# Refining a nanobody against ribonuclease P protein component 1

The target is ribonuclease P protein component 1 from a Euryarchaeota archaeon, a subunit of the enzyme that trims precursor tRNAs.

Target sequence: MSDIINLPWLSHEISITDSSDPGLIGISGKVINETRRTIEVRTRSSEIIIPKDIVTFTINSEREIVGSSVTQRPEDRIGRRYH

Starting nanobody: QVQLQESGGGLVQAGGSLRLSCAASGNISSIISTGWYRQAPGKERELVASISRSGSTKYADSVKGRFTISRDNAKNTVYLQMNSLKPEDTAVYYCAALTLERLGPGSPRLIVYYYWGQGTQVTVSS

Modelled complex:
Amino acid sequence: MSDIINLPWLSHEISITDSSDPGLIGISGKVINETRRTIEVRTRSSEIIIPKDIVTFTINSEREIVGSSVTQRPEDRIGRRYH
Amino acid sequence: QVQLQESGGGLVQAGGSLRLSCAASGNISSIISTGWYRQAPGKERELVASISRSGSTKYADSVKGRFTISRDNAKNTVYLQMNSLKPEDTAVYYCAALTLERLGPGSPRLIVYYYWGQGTQVTVSS
């Protein structure tokens, strides 16, 4: 069980809204993992590991996030919580 | 595996035209988009134009209206028609194919992977 499971994007819906590679636009699903440089998305048919720095995306259909601006580890991006 | 063979670069006067070609071979069915990137001396590599399997295109603002990307599916070849060339278009142009690759046999996990061509020099003289 990793700390990534408890981070704000994990298990939430993601949608790719823009990319330098138009083949990635429209990919959507649930965030199942995040690293410094990648987001893993479970779609209806597959689990796709996508580089953050080539996409713009939304979490839960909220404001667009430019992926190149969030190329840090999840714990460095958001505050840790202690239990 | 995917191999990309580029051609069509060269020296041209400002205002001129060139057409670059990128022929793909190997596991072509894994390609979800093909594009052209360029890198001038001392600068970072930047996207010029890209076309998806479905035909959707994307262009850098600096080339919009002057460059056109297209694909010939029968030849597995992507073209970049470059019109109204300017000296600032001088760079090495790289073809790149974006693929989804399985991490292992039978794995449901895919990773975005790029295959790159060798690069072709485009030089625009003033």

The site combines a stretch from target Asp18 to Ile25, containing a short helix, with a strand around Glu47 to Pro51 and nearby Glu40. Both chains are numbered sequentially, without an antibody numbering scheme. All structures and binding outcomes here are computed estimates, and none has been measured.

## P108M and I111V

In the binder's CDR3, Pro108 makes a backbone hydrogen bond with target Glu47, and Ile111 rests against target Ile49. Changing them to methionine and valine is predicted to be neutral. Both contacts persist, although binder Leu110 loses touch with target Ile48. Backbone bonding can survive a side-chain swap, and valine resembles isoleucine, which may explain the tolerance. The starting sequence remains the working design.

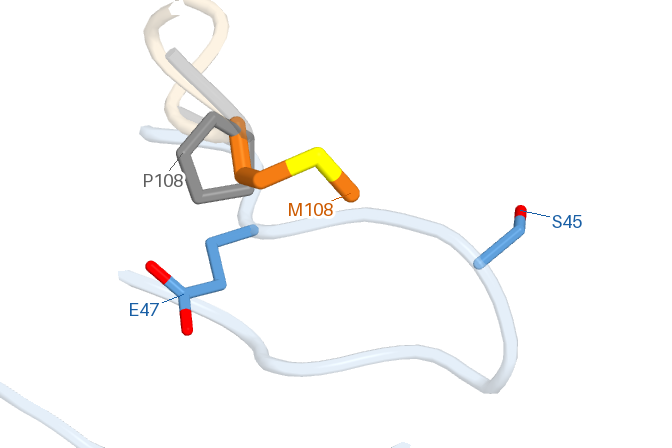
P108M near target Ser45 and Glu47, with the old side chain gray, the new one orange and target residues blue. Dashes in these pictures mark polar contacts in a single prediction; some don't hold up in repeat predictions, and the text doesn't count them.

## Y114S

Tyr114 in CDR3 hydrogen-bonds to target Asp21 and lies against Asp21 and Ile54. Serine here is predicted to be strongly deleterious, and no reliable complex emerges. It retains a hydroxyl, but probably lacks the reach and surface of the ring.

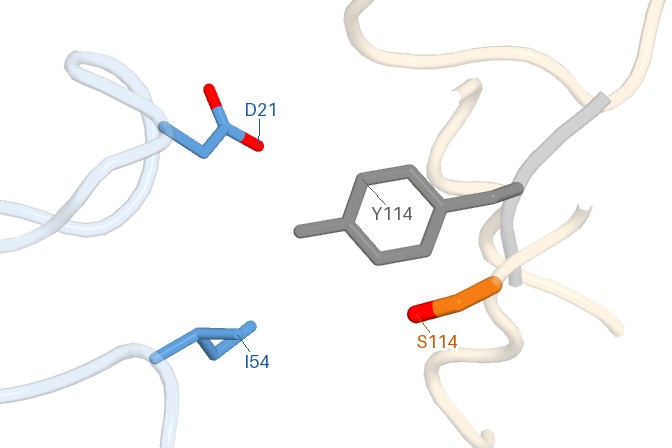
Y114S beside target Asp21 and Ile54.

## S52A and P108T

Ser52 in CDR2 touches target Pro22, while binder Pro108 pairs with the backbone of target Glu47. The combination of alanine and threonine is predicted to be beneficial and becomes the working design. Ala52 still meets Pro22, whose nonpolar ring may prefer a methyl group. Thr108 keeps the backbone bond and adds a hydrogen bond to Glu47. Either change could be responsible.

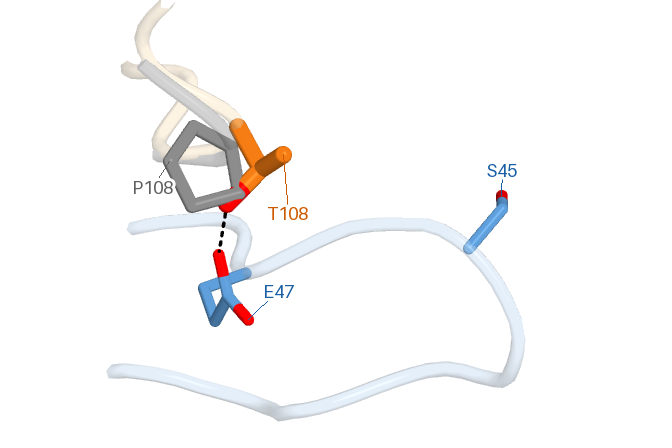
P108T beside target Ser45 and Glu47.

## V112P

Val112 in CDR3 forms a backbone hydrogen bond with target Ile49 and contacts Ile50 and Pro51. Proline is predicted to be beneficial, so it is carried forward. Only the Pro51 contact remains, and binder Lys58 no longer leans on target Ser19. These losses do not explain the gain, but proline may hold the loop in a shape that suits the site.

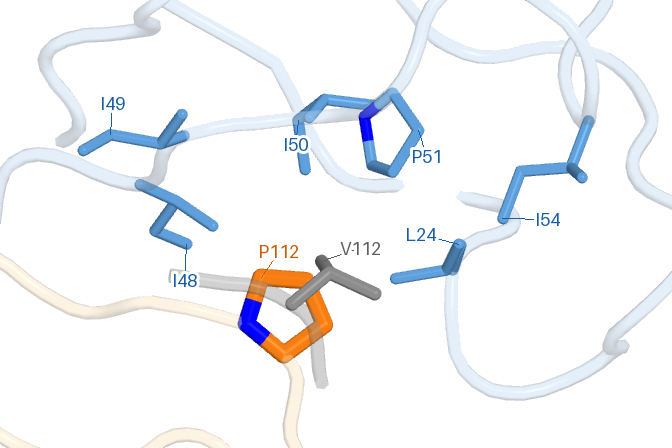
V112P among target Leu24, Ile49, Ile50 and Pro51.

## S56L and P112A

Ser56 in CDR2 only grazes target Pro22, and binder Pro112 sits against target Pro51. Together, leucine and alanine are predicted to be deleterious, and the working design stands. Leu56 reaches target Pro22 and Ile25, while Ala112 regains the backbone bond with Ile49 but loses Pro51. Losing proline's rigidity could be costly, though this variant alone cannot separate the changes.

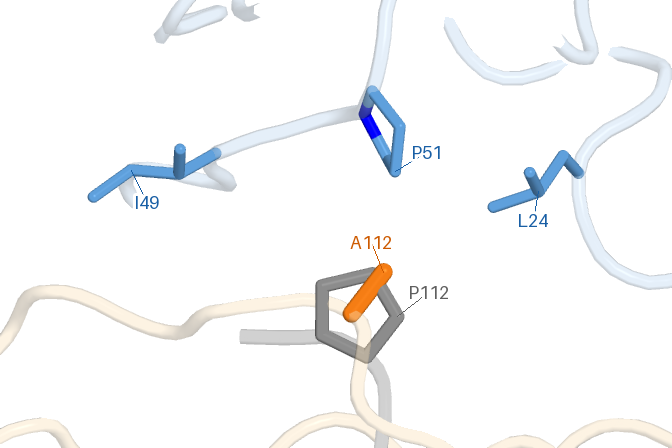
P112A near target Leu24, Ile49 and Pro51.

## S33R

Ser33 in CDR1 hydrogen-bonds to target Asp21. With arginine, the predicted effect is strongly deleterious, and the binder's placement becomes uncertain. A positive charge can complement aspartate, but this long side chain probably does not fit where serine sits.

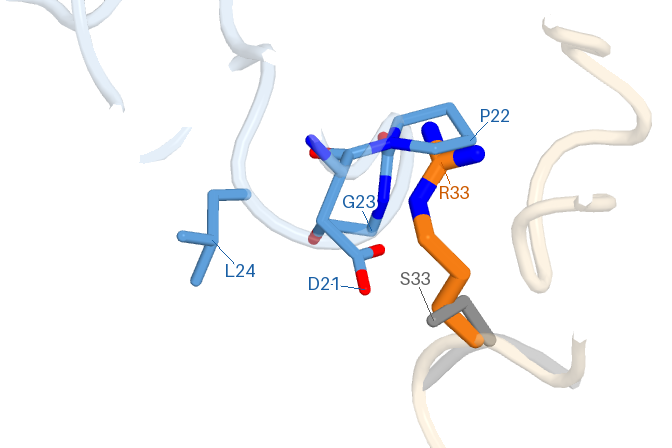
S33R laid onto the earlier design's pose, near target Asp21, Pro22, Gly23 and Leu24.

## T108H

Binder Thr108 holds target Glu47 through backbone pairing and a further hydrogen bond. Histidine is predicted to be neutral, so threonine stays. His108 only brushes Glu47, suggesting that these bonds contribute little. Ala52 may therefore account for the earlier gain, although it is never tested alone.

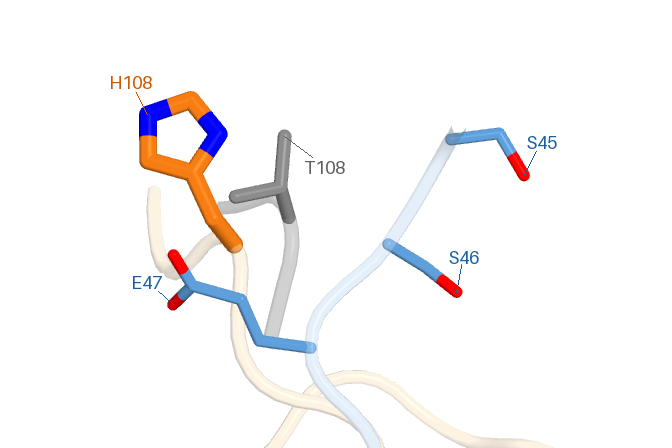
T108H beside target Ser45, Ser46 and Glu47.

## K58F

Lys58 in CDR2 forms a salt bridge with target Asp18, hydrogen-bonds to the Ser19 backbone and touches Pro22. The change to phenylalanine is predicted to be strongly deleterious, leaving no trustworthy binding arrangement. A likely reason is that the ring offers neither a positive charge nor a hydrogen-bond donor to this polar patch.

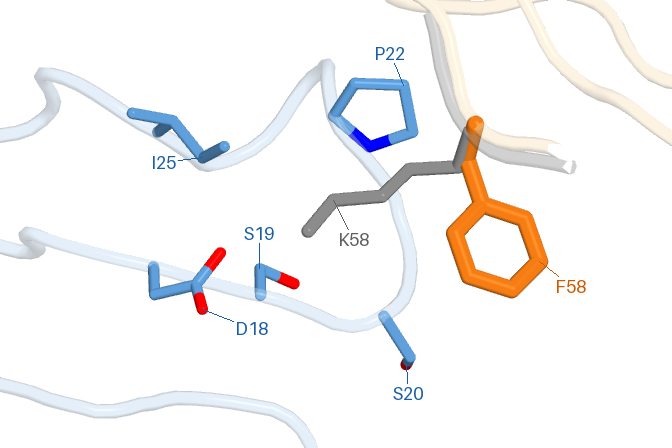
K58F laid onto the earlier design's pose, near target Asp18, Ser19, Ser20 and Pro22.

## L98Q

Leu98 in CDR3 nestles against target Asp21 and Leu24. Glutamine is predicted to be strongly deleterious, and the model cannot place the binder with confidence. Although similar in size, its polar amide is probably a poor partner for Leu24.

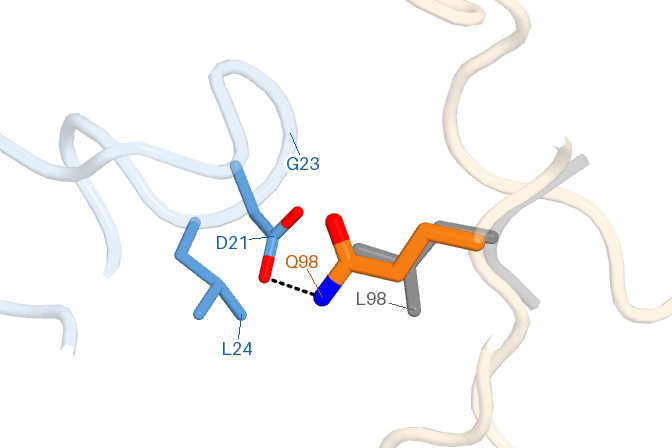
L98Q near target Asp21, Gly23 and Leu24.

## S33G

This variant removes the side chain of binder Ser33, which hydrogen-bonds to target Asp21. The prediction is strongly deleterious. Gly33 makes no consistent target contact, and added contact between binder Tyr114 and Asp21 does not compensate. Taken with the arginine result, this suggests the position needs a small hydrogen-bond donor.

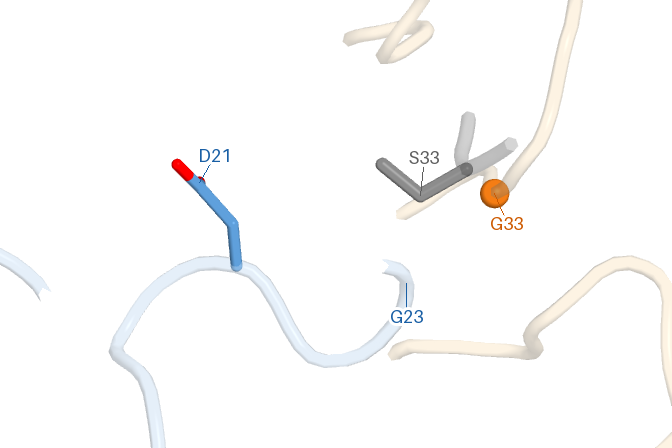
S33G near target Asp21 and Gly23.

## I111G

Binder Ile111 lies against target Ile49. Trimming it to glycine is predicted to be strongly deleterious. Gly111 hardly reaches Ile49, and binder Thr108 loses its extra bond to target Glu47. New contacts from binder Leu103 to Ile49 and from Lys58 to target Ser20 do not make up the loss. Since valine is tolerated in the earlier pair, a branched nonpolar side chain likely matters, both covering Ile49 and steadying the strand.

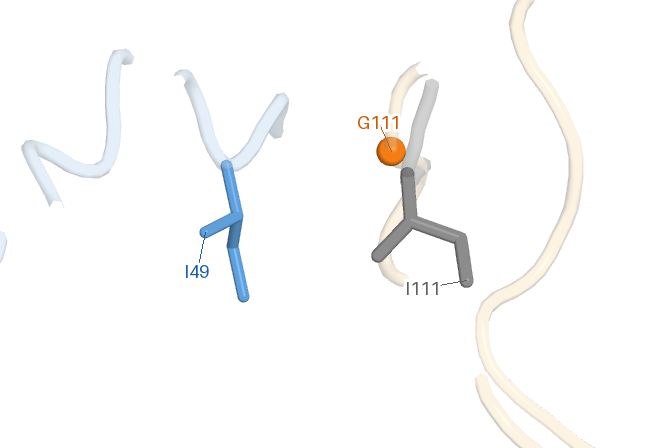
I111G beside target Ile49.

## Y114F

In the working design, binder Tyr114 hydrogen-bonds to target Asp21. Phenylalanine, which lacks only the hydroxyl, is predicted to be strongly deleterious. Its ring makes just marginal contact with Asp21. Alongside the serine result, this suggests that the hydroxyl is needed and that the ring holds it within reach.

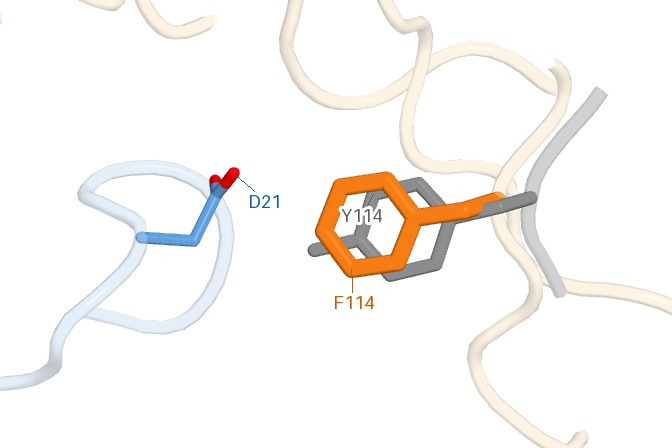
Y114F beside target Asp21.

## S50L and L110Y

Ser50 in CDR2 touches target Pro22. Leu110 in CDR3 contacts target Ser46 and Ile48 and pairs with the backbone of Glu47 and Ile49. Introducing leucine and tyrosine is predicted to be strongly deleterious, with no dependable complex. Both side chains grow, so crowding is plausible at either position.

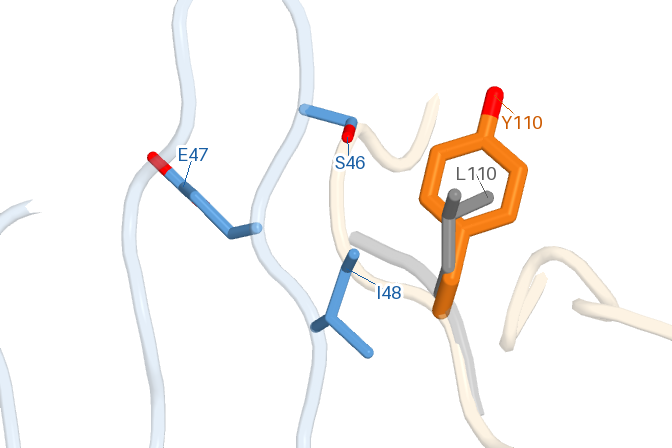
L110Y near target Ser46, Glu47 and Ile48.

## I32P and S56R

Ile32 in CDR1 covers target Gly23, while binder Ser56 skims target Pro22. For proline and arginine together, the predicted effect is strongly deleterious. Pro32 still meets Gly23, Arg56 reaches target Ile25, and binder Lys58, Leu98 and Tyr114 gain contacts, so the contacts offer no clear explanation. Proline might distort CDR1, or arginine's charge might suit the nonpolar patch poorly.

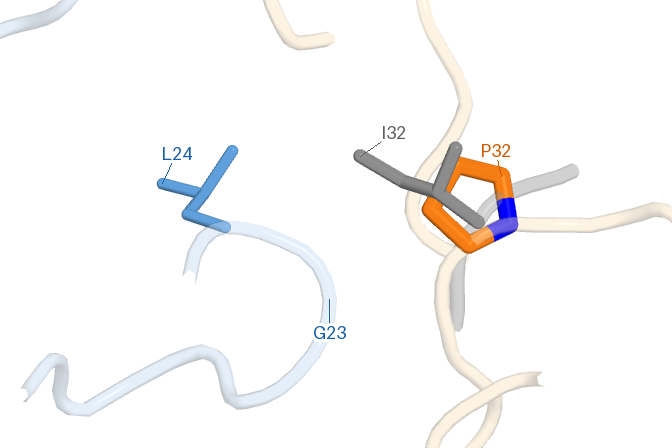
I32P near target Gly23 and Leu24.

## S56L

Binder Ser56, which makes only glancing contact with target Pro22, now changes to leucine alone. This is predicted to be beneficial, and the variant becomes the working design. Leu56 settles against target Pro22 and Ile25, probably covering nonpolar surface that serine leaves exposed. The result also points to P112A as the costly change in the earlier pair, despite its restored backbone bond.

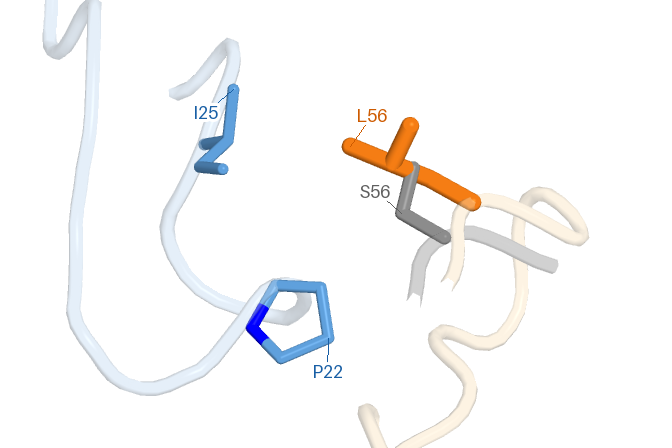
S56L beside target Pro22 and Ile25.

## I32H and L100K

Binder Ile32 rests on target Gly23, and Leu100 in CDR3 contacts target Ile48. Histidine and lysine together are predicted to be strongly deleterious. His32 largely loses Gly23, while Lys100 still meets Ile48. Binder Leu98 gains contact with Gly23, and Pro112 with target Leu24. Both changes bring polar groups to nonpolar contacts, a possible cause, but neither is isolated.

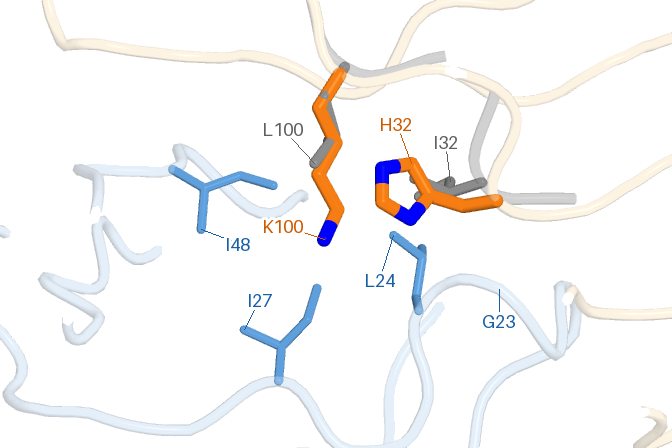
I32H and L100K near target Gly23, Leu24, Ile27 and Ile48.

## The resulting design

The best design carries S52A, S56L, P108T and V112P. It is predicted to bind far better than the start, with a confidently modelled interface.

Final sequence: QVQLQESGGGLVQAGGSLRLSCAASGNISSIISTGWYRQAPGKERELVASIARSGLTKYADSVKGRFTISRDNAKNTVYLQMNSLKPEDTAVYYCAALTLERLGPGSTRLIPYYYWGQGTQVTVSS

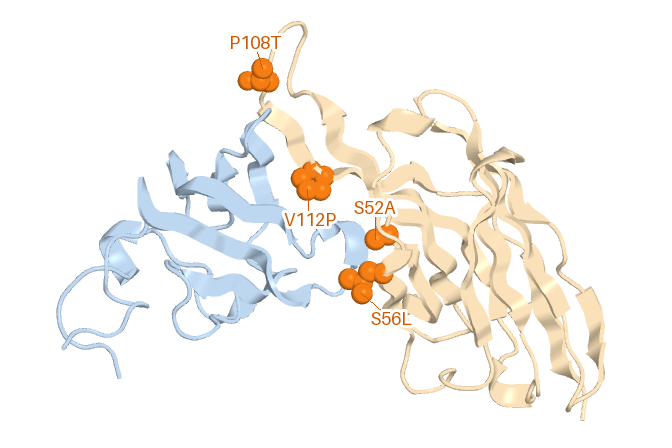
The whole final complex, with the target pale blue, the binder pale orange and side chains that differ from the start as orange spheres.

## What this target wants

The predictions favor precise polar partners for the target's aspartates: binder Ser33 and Tyr114 for Asp21, and Lys58 for Asp18. Binder Arg109 also forms a salt bridge with target Glu40, though no variant tests it.

Around these, they favor nonpolar side chains: binder Leu56 over target Pro22 and Ile25, Leu98 against Leu24, and isoleucine or perhaps valine at 111 against Ile49. Along the target strand, binder Leu110 supplies backbone pairing, proline is preferred at 112, and position 108 appears permissive. Evidence for keeping binder Ile32, Ser50, Ala52, Leu100 and Leu110 comes only from paired changes.

The predictions argue against removing the hydroxyls that meet Asp21, replacing Lys58 with a nonpolar ring, making position 98 polar or stripping the side chain from 111. Added bulk at 33, and possibly at 50 or 110, is also disfavored.